# A nanobody against a PIN family toxin component

The target is a putative toxin-antitoxin system toxin component, PIN family, from Betaproteobacteria.

Target sequence: MRLVTDTNVVVSGLLWLGNPGRLLEAAALGQVTLYTSPALVAELSATLSTPKLSRPIVRSGLSLGDLLERYLDVAIVVQPVAVPRVVPGDADDDEVLACALAANADLIVSGDKHLLNLGAEHQGVRIVTPSEAVRLIDK

Starting nanobody, numbered sequentially along its chain: QVQLQESGGGLVQAGGSLRLSCAASGSIDSIYVWGWYRQAPGKQREFVAISIGDFTLQAGSVKGRFTISRDNAKNTVYLQMNSLEPEDTAVYYCNVTQGRRSYWGQGTQVTVSA

In silico complex, binder last:
């Protein structure tokens, strides 16, 4: 099963575990194949650098570089050819969609209403919440 | 627009070293992610290394042997390749991400003979 996650799911999985953490663990165990792109890695780096996350990152005992390495140890980098504008009002969601299409992903995992509002499926890729994704893995 | 020019490829024997360079020009403000990728004959292009802000990350297959670095004053990224093996033979591509766009160089051939 081939997955792409939005950045907030990755942040949650790296810092707080839960269902997002289960997805990263599943990728590390080879139960799923997780894909990313340079644009999504850049977005993750920028998000982890925000002041709101500085305290959780300090509590983790890990540097920003350590967190990025943990993600890239379990994710395969693909490079989309182009990033079409599909999601109104959210350019970062367009990067998620472009990555999913380039990877031929089965699922996009997101809690973001802009992605979820595209419906249960977009261009052959299902868009699900982290809890839905964990249920699919555990079946 | 960003223009990229790779250099430093060539033929080297196994165990040897090469240093690749990629110089960026044009509208280079806000380049945030610099990367190296490679494509071996009959294979898909694969990730080698990226530089994001102050951090560098390498693919597991090259970790400990390859080091990405950059010189912001020259708008240039480097790939230092040590302990080269025949399986490192590929065309190496520089990539940068700027906003919603990524840009590719033309590639430089690296050939590692046994």
């Amino acid at each position: 099963m081939r997955l792409v996650t939005d950045t907030n799911v990755v942040v949650s999985g790296l810092l707080w575990l839960g269902n997002p953490g289960r997805l990263l663990e599943a990728a590390a165990l080879g139960q799923v194949t997780l894909y990313t792109s340079p644009a999504l890695v850049a977005e993750l780096s920028a998000t982890l650098s925000t002041p709101k996350l500085s305290r959780p990152i300090v509590r983790s005992g890990l540097s920003l570089g350590d967190l990025l390495e943990r993600y890239l140890d379990v994710a395969i980098v693909v490079q989309p050819v182009a990033v079409p504008r599909v999601v109104p009002g959210d350019a970062d969601d367009d990067e998620v969609l472009a990555c999913a299409l380039a990877a031929n992903a089965d699922l996009i995992v997101s809690g973001d209403k802009h992605l979820l509002n595209l419906g249960a499926e977009h261009q052959g890729v299902r868009i699900v919440t982290p809890s839905e994704a964990v249920r699919l893995i555990d079946k | 627009q960003v223009q990229l020019q790779e250099s430093g490829g060539g033929l080297v024997q196994a165990g040897g070293s090469l240093r690749l360079s990629c110089a960026a020009s044009g509208s280079i403000d806000s380049i945030y992610v610099w990367g190296w990728y490679r494509q071996a004959p009959g294979k898909q292009r694969e990730f080698v290394a990226i530089s994001i802000g102050d951090f560098t990350l390498q693919a597991g297959s090259v970790k400990g042997r390859f080091t990405i670095s950059r010189d912001n004053a020259k708008n240039t990224v480097y790939l230092q390749m040590n302990s080269l093996e025949p399986e490192d033979t590929a065309v190496y591509y520089c990539n940068v991400t700027q906003g919603r766009r990524s840009y590719w160089g033309q590639g430089t051939q690296v050939t590692v003979s046994a």

All structures and binding outcomes here are computed predictions, not measurements.

## CDR2 and its neighbouring loops

The starting nanobody has no reliably placed pose, so G53 in its CDR2 has no contacts to describe. What is the verdict on G53→V?

Highly beneficial, by prediction, and this mutant becomes the parent sequence. V53 makes no consistent contact with the target, so its contacts do not explain the gain. Valine allows fewer backbone conformations than glycine and may steady the loop.

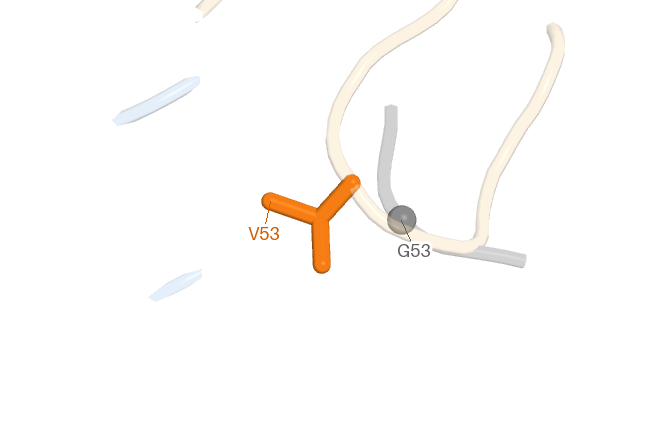
Close-up of G53→V, with the old side chain gray and the new one orange; target residues, blue in close-ups, are too distant to appear. Only one of the repeated predictions is pictured each time, with dashes for its possible hydrogen bonds; a bond that most other predictions lack is treated as absent in the text.

Binder I52, also in CDR2, rests against target V41 and A42. Is I52→L a gain-of-affinity substitution?

No, predicted affinity falls sharply, and the parent sequence stays. The mutant cannot be placed with confidence. Leucine is just as large and also hydrophobic, but it branches differently, which suggests that shape matters against this helical patch.

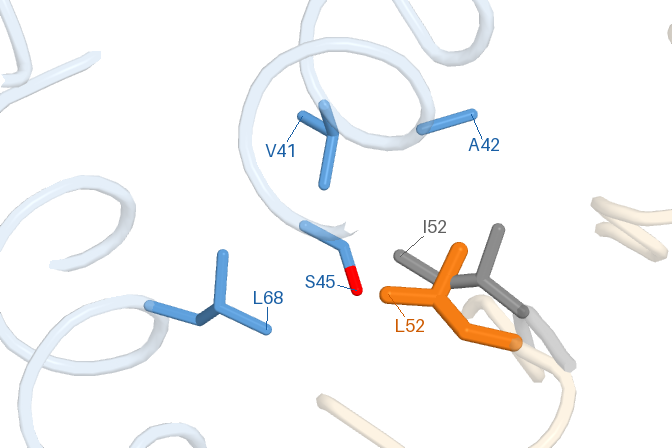
I52→L beside target V41, A42, S45 and L68.

Binder R101, in CDR3, only grazes target V81 and A82. Does the R101→K mutant lose or gain affinity relative to the parent sequence?

It loses a great deal of predicted affinity and is dropped. No dependable pose remains, although the positive charge is preserved. Such light contacts do not account for so large an effect.

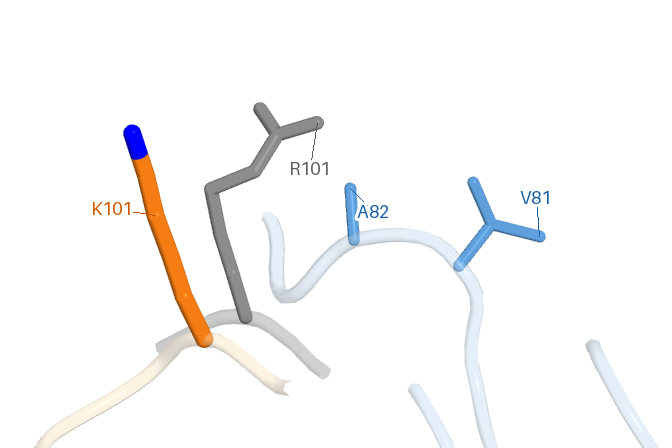
R101→K near target V81 and A82.

Binder Y32, in CDR1, lies against target A42. Is Y32→W good or bad news for binding?

Bad news: modelled binding suffers badly, so tyrosine stays. The mutant has no convincing pose, perhaps because the larger indole ring does not fit beside the target helix.

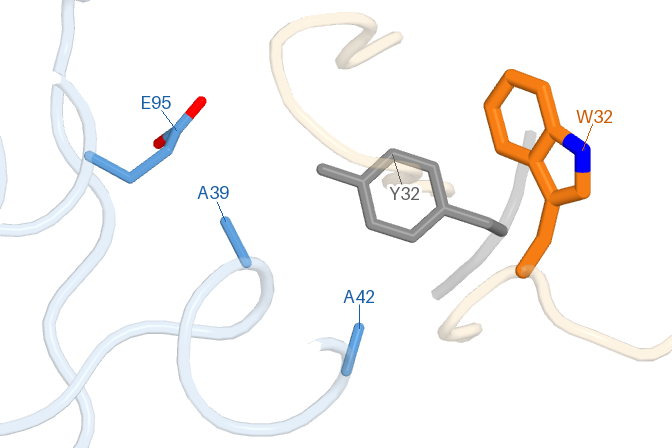
Y32→W with target A39, A42 and E95.

Binder I52 touches target V41 and A42, while T97, in CDR3, hydrogen-bonds to target Q79. What is the verdict on I52→K together with T97→K?

Strongly detrimental in the prediction, and neither is kept. The placement becomes uncertain. One lysine may put a charge on a nonpolar patch, and the other may be too long to preserve the hydrogen bond, but their effects cannot be separated.

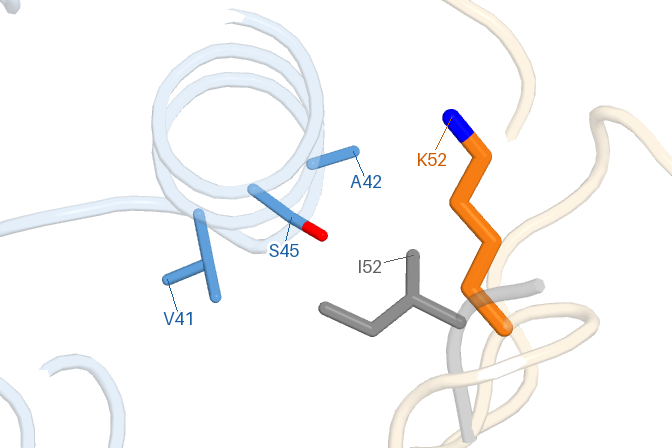
I52→K, with the mutant laid onto the earlier pose, beside target V41, A42 and S45.

## CDR3 at the target loop, CDR2 at the helices

Binder R100, in CDR3, forms a salt bridge with target D94 and hydrogen-bonds to the backbone of target V83, partly through its own backbone. It also lies against target V83 and the like-charged R85. Does R100→Y raise affinity?

No, it greatly reduces computed affinity, and arginine is retained. No reliable pose emerges. Tyrosine would remove any repulsion from target R85, but losing the salt bridge and arginine's hydrogen bonding probably costs more.

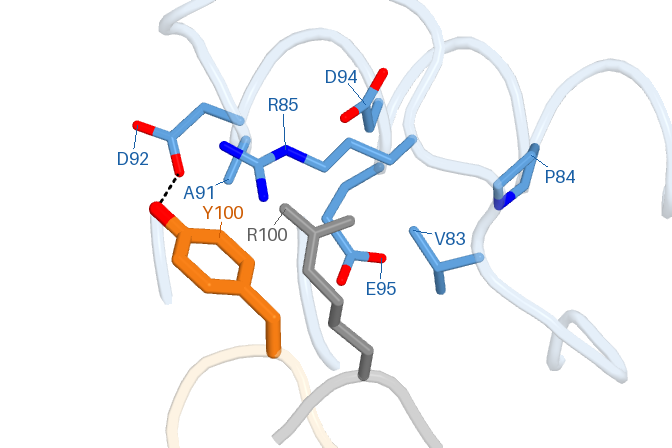
R100→Y among target V83, P84, R85, D92 and D94.

Binder F55, in CDR2, sits against target L64, G65 and L68. Is affinity lost or gained with F55→P?

A large loss is predicted, and the parent sequence is unchanged. The mutant has no well-defined placement. A flat ring plausibly suits the space that target G65 leaves between the leucines, whereas proline covers less surface and may distort the loop.

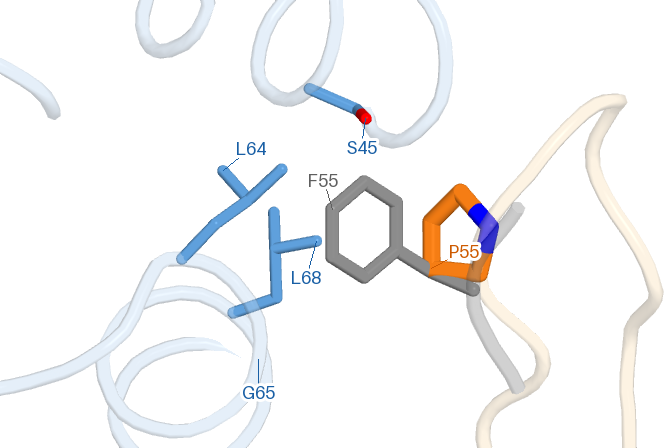
F55→P with target S45, L64, G65 and L68.

Binder S102, in CDR3, touches target Q79, hydrogen-bonds to the backbone of target P80 and pairs backbone to backbone with target V81. Binder I52 meets target V41 and A42. What news for binding do I52→P and S102→G bring together?

Bad news: predicted binding weakens, and the pair is set aside. P52 only brushes target V41 and S45, and G102 hardly reaches target Q79. Binder V33, K63 and T97 gain contact with target A42, E69 and A39, respectively. However, binder Y32 leaves target A42, binder N95 stops resting on target Q79, and binder R100 loses its backbone pairing with target V83. A looser fit at both substituted sites may be responsible, though neither is isolated.

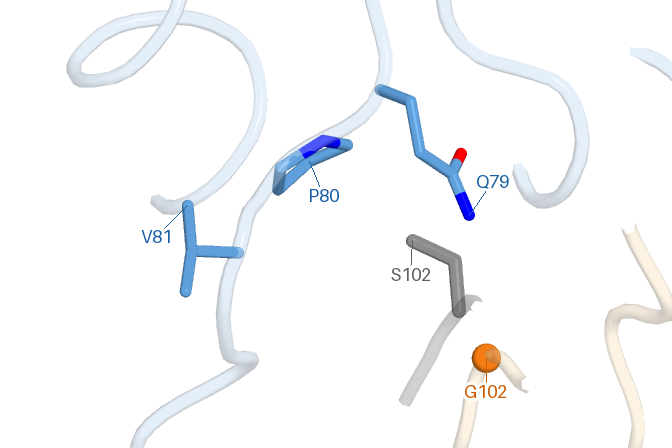
S102→G beside target Q79, P80 and V81.

## CDR1, CDR3 and the base of CDR2

Binder Y32 contacts target A42, and binder R101 skims target V81 and A82. What is the verdict on Y32→F with R101→Y?

Very detrimental to modelled binding, so both are discarded. The mutant lacks a trustworthy pose. It gives up a hydroxyl at one site and a charge at the other, and the contacts do not reveal which matters.

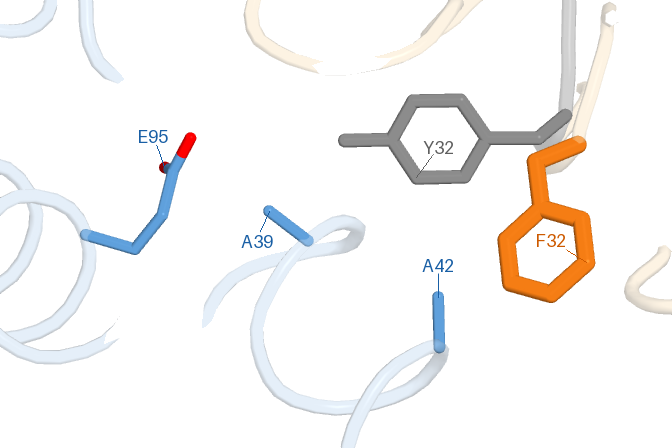
Y32→F near target A39, A42 and E95.

Binder S102 lies along target Q79, P80 and V81. Is S102→N a gain-of-affinity substitution?

No, expected affinity drops, and serine stays. N102 still touches target Q79 and bonds to the P80 backbone, and it adds a hydrogen bond to Q79. Yet the backbone pairing with target V81 disappears, and binder R100 no longer rests on target R85. The glycine mutant also lacks that pairing, so serine may seat CDR3 better along this loop.

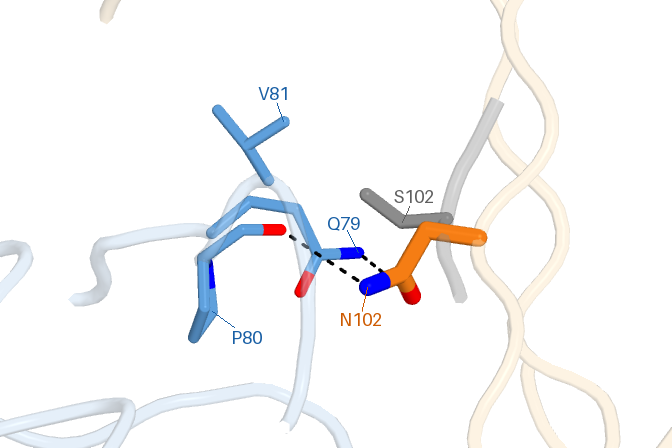
S102→N with target Q79, P80 and V81.

Binder I50, in CDR2, leans on target V41, and binder Y32 on target A42. Does a mutant with Y32→H and I50→Q lose or gain affinity?

It loses heavily in the prediction and is not carried forward. Its position on the target is unresolved. Polar glutamine may be a poor partner for target V41, but the histidine could also be responsible.

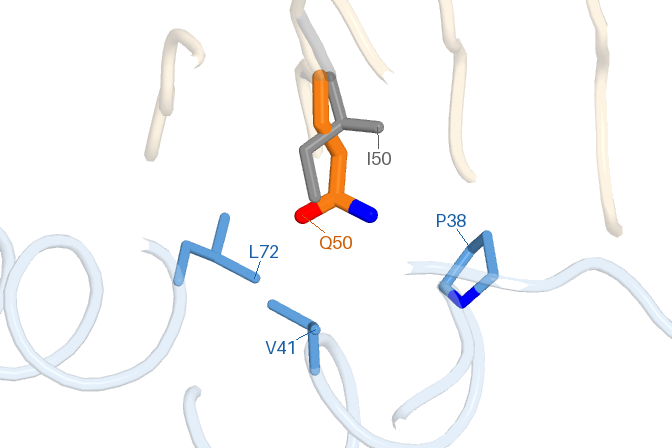
I50→Q, with the mutant laid onto the earlier pose, near target P38, V41 and L72.

## CDR2 and the target helix around L72

Binder L57, in CDR2, nestles against target L68 and L72. Is L57→Y good or bad news for binding?

Good news: predicted binding rises greatly, and Y57 joins V53 in the parent sequence. The tyrosine lies against target E69, L72 and D73, and hydrogen-bonds to D73 and the L72 backbone. Binder I50 gains target P38, and binder F55 trades target L64 for E69 and L72. Binder Y32 loses target A42, and binder R100 its backbone pairing with target V83. Tyrosine probably suits this partly nonpolar, partly acidic helix because it offers both a ring and a hydrogen-bond donor.

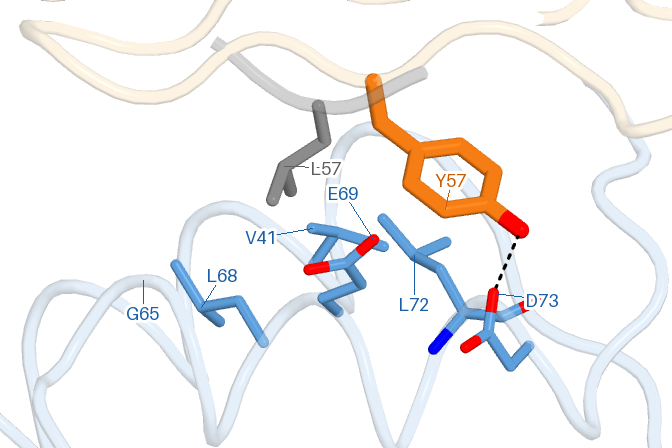
L57→Y with target L68, E69, L72 and D73.

Binder Y57 now engages target E69, L72 and D73. What is the verdict on Y57→S?

Severely detrimental, as computed, so tyrosine is kept. S57 hydrogen-bonds to target E69 but loses L72 and D73. A hydroxyl seems insufficient without the ring's reach and surface.

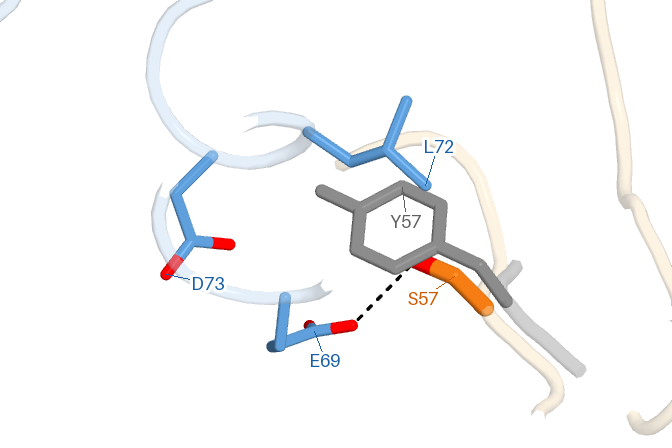
Y57→S beside target E69, L72 and D73.

In the parent sequence, Y32 now has no lasting target contact, and I50 touches target P38. Do Y32→A and I50→L together raise affinity?

Yes, predicted affinity improves, and both enter the parent sequence. A32 also makes no regular contact, while L50 meets target L72 in place of P38. Binder I52 loses target V41, and binder T97 loses target A39. Leucine may fill out the nonpolar cluster around target L72, or removing an unused ring may help; neither substitution can take the credit alone.

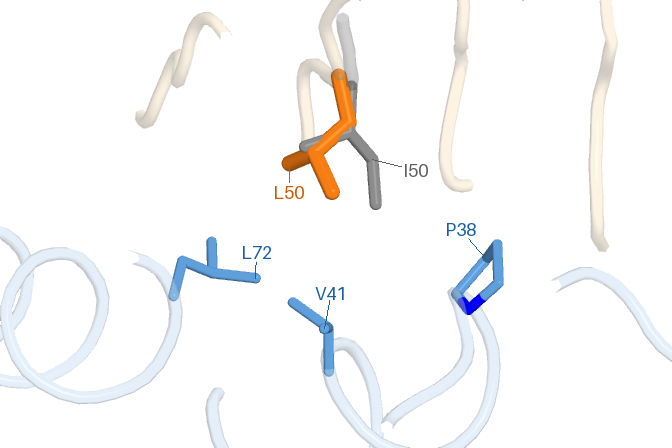
I50→L among target P38, V41 and L72.

Binder Y57 covers target E69, L72 and D73, hydrogen-bonding to the D73 side chain and the backbones of L72 and D73. Does Y57→A lose or gain affinity?

It loses much of its modelled affinity, and the parent sequence stands. The nanobody adopts a different pose, with A57 against target V77. Together with the leucine and serine results, this suggests that tyrosine's ring and hydroxyl jointly anchor CDR2 on the helix.

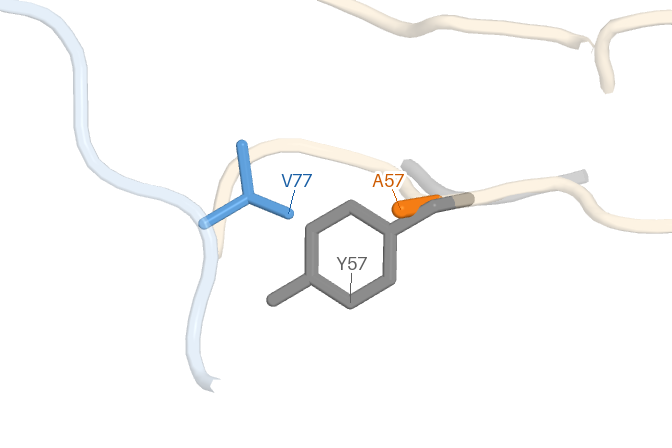
Y57→A near target V77, with the old binder laid onto the new pose.

Binder F55 spans target G65, L68, E69 and L72. What news for binding does F55→H bring?

Bad news: expected binding falls steeply, and phenylalanine remains. No credible pose is found. With proline also faring poorly, the likely lesson is that this site prefers a large nonpolar ring to a smaller or more polar one.

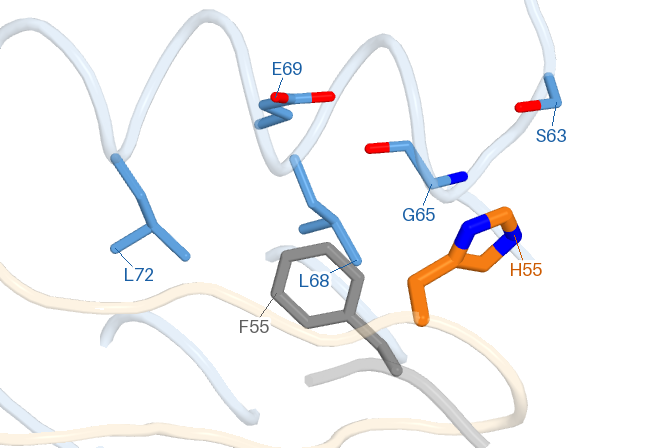
F55→H with target G65, L68, E69 and L72.

## The whole interface

The best design carries Y32→A, I50→L, G53→V and L57→Y. It is predicted to bind far better than the start, with a confidently modelled interface.

Final sequence: QVQLQESGGGLVQAGGSLRLSCAASGSIDSIAVWGWYRQAPGKQREFVALSIVDFTYQAGSVKGRFTISRDNAKNTVYLQMNSLEPEDTAVYYCNVTQGRRSYWGQGTQVTVSA

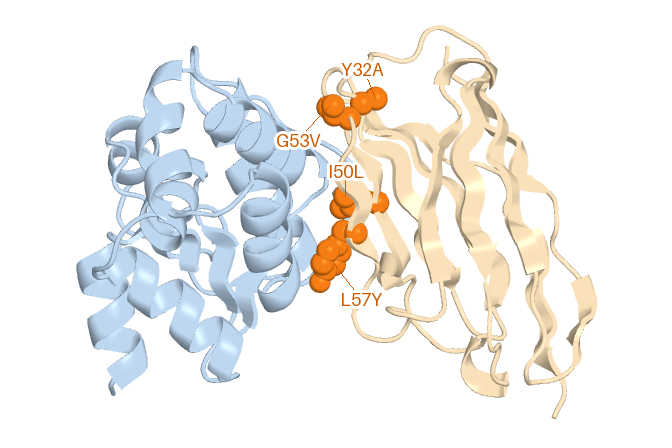
The final complex, with the target pale blue, the binder pale orange and the side chains that differ from the start as orange spheres.

The predictions favor a binder that holds both the target's helices and its adjoining loop. On the helix from target G65 to D73, they favor a nonpolar aromatic ring at binder position 55 and a hydrogen-bonding tyrosine at 57. Binder L50 adds hydrophobic contact with target L72, and framework K63 forms salt bridges with target E69 and D73. On the other helix, binder V33 and I52 supply branched nonpolar side chains to target P38 and A42.

Along the loop, the favored design surrounds target Q79 with hydrogen bonds from binder N95 and T97 and contacts from S102 and W104. Binder F47 covers target V77, and binder R100 brings a positive charge to target D94. Valine at binder position 53 and arginine at 101 are also favored, despite making little or no direct contact.

The predictions argue against shrinking binder Y57, replacing F55 with proline or histidine, exchanging R100 for tyrosine, or enlarging position 32 to tryptophan. Even mild-looking substitutions such as I52→L, R101→K and S102→N are disfavored, so similar chemistry is no guarantee of a similar predicted fit.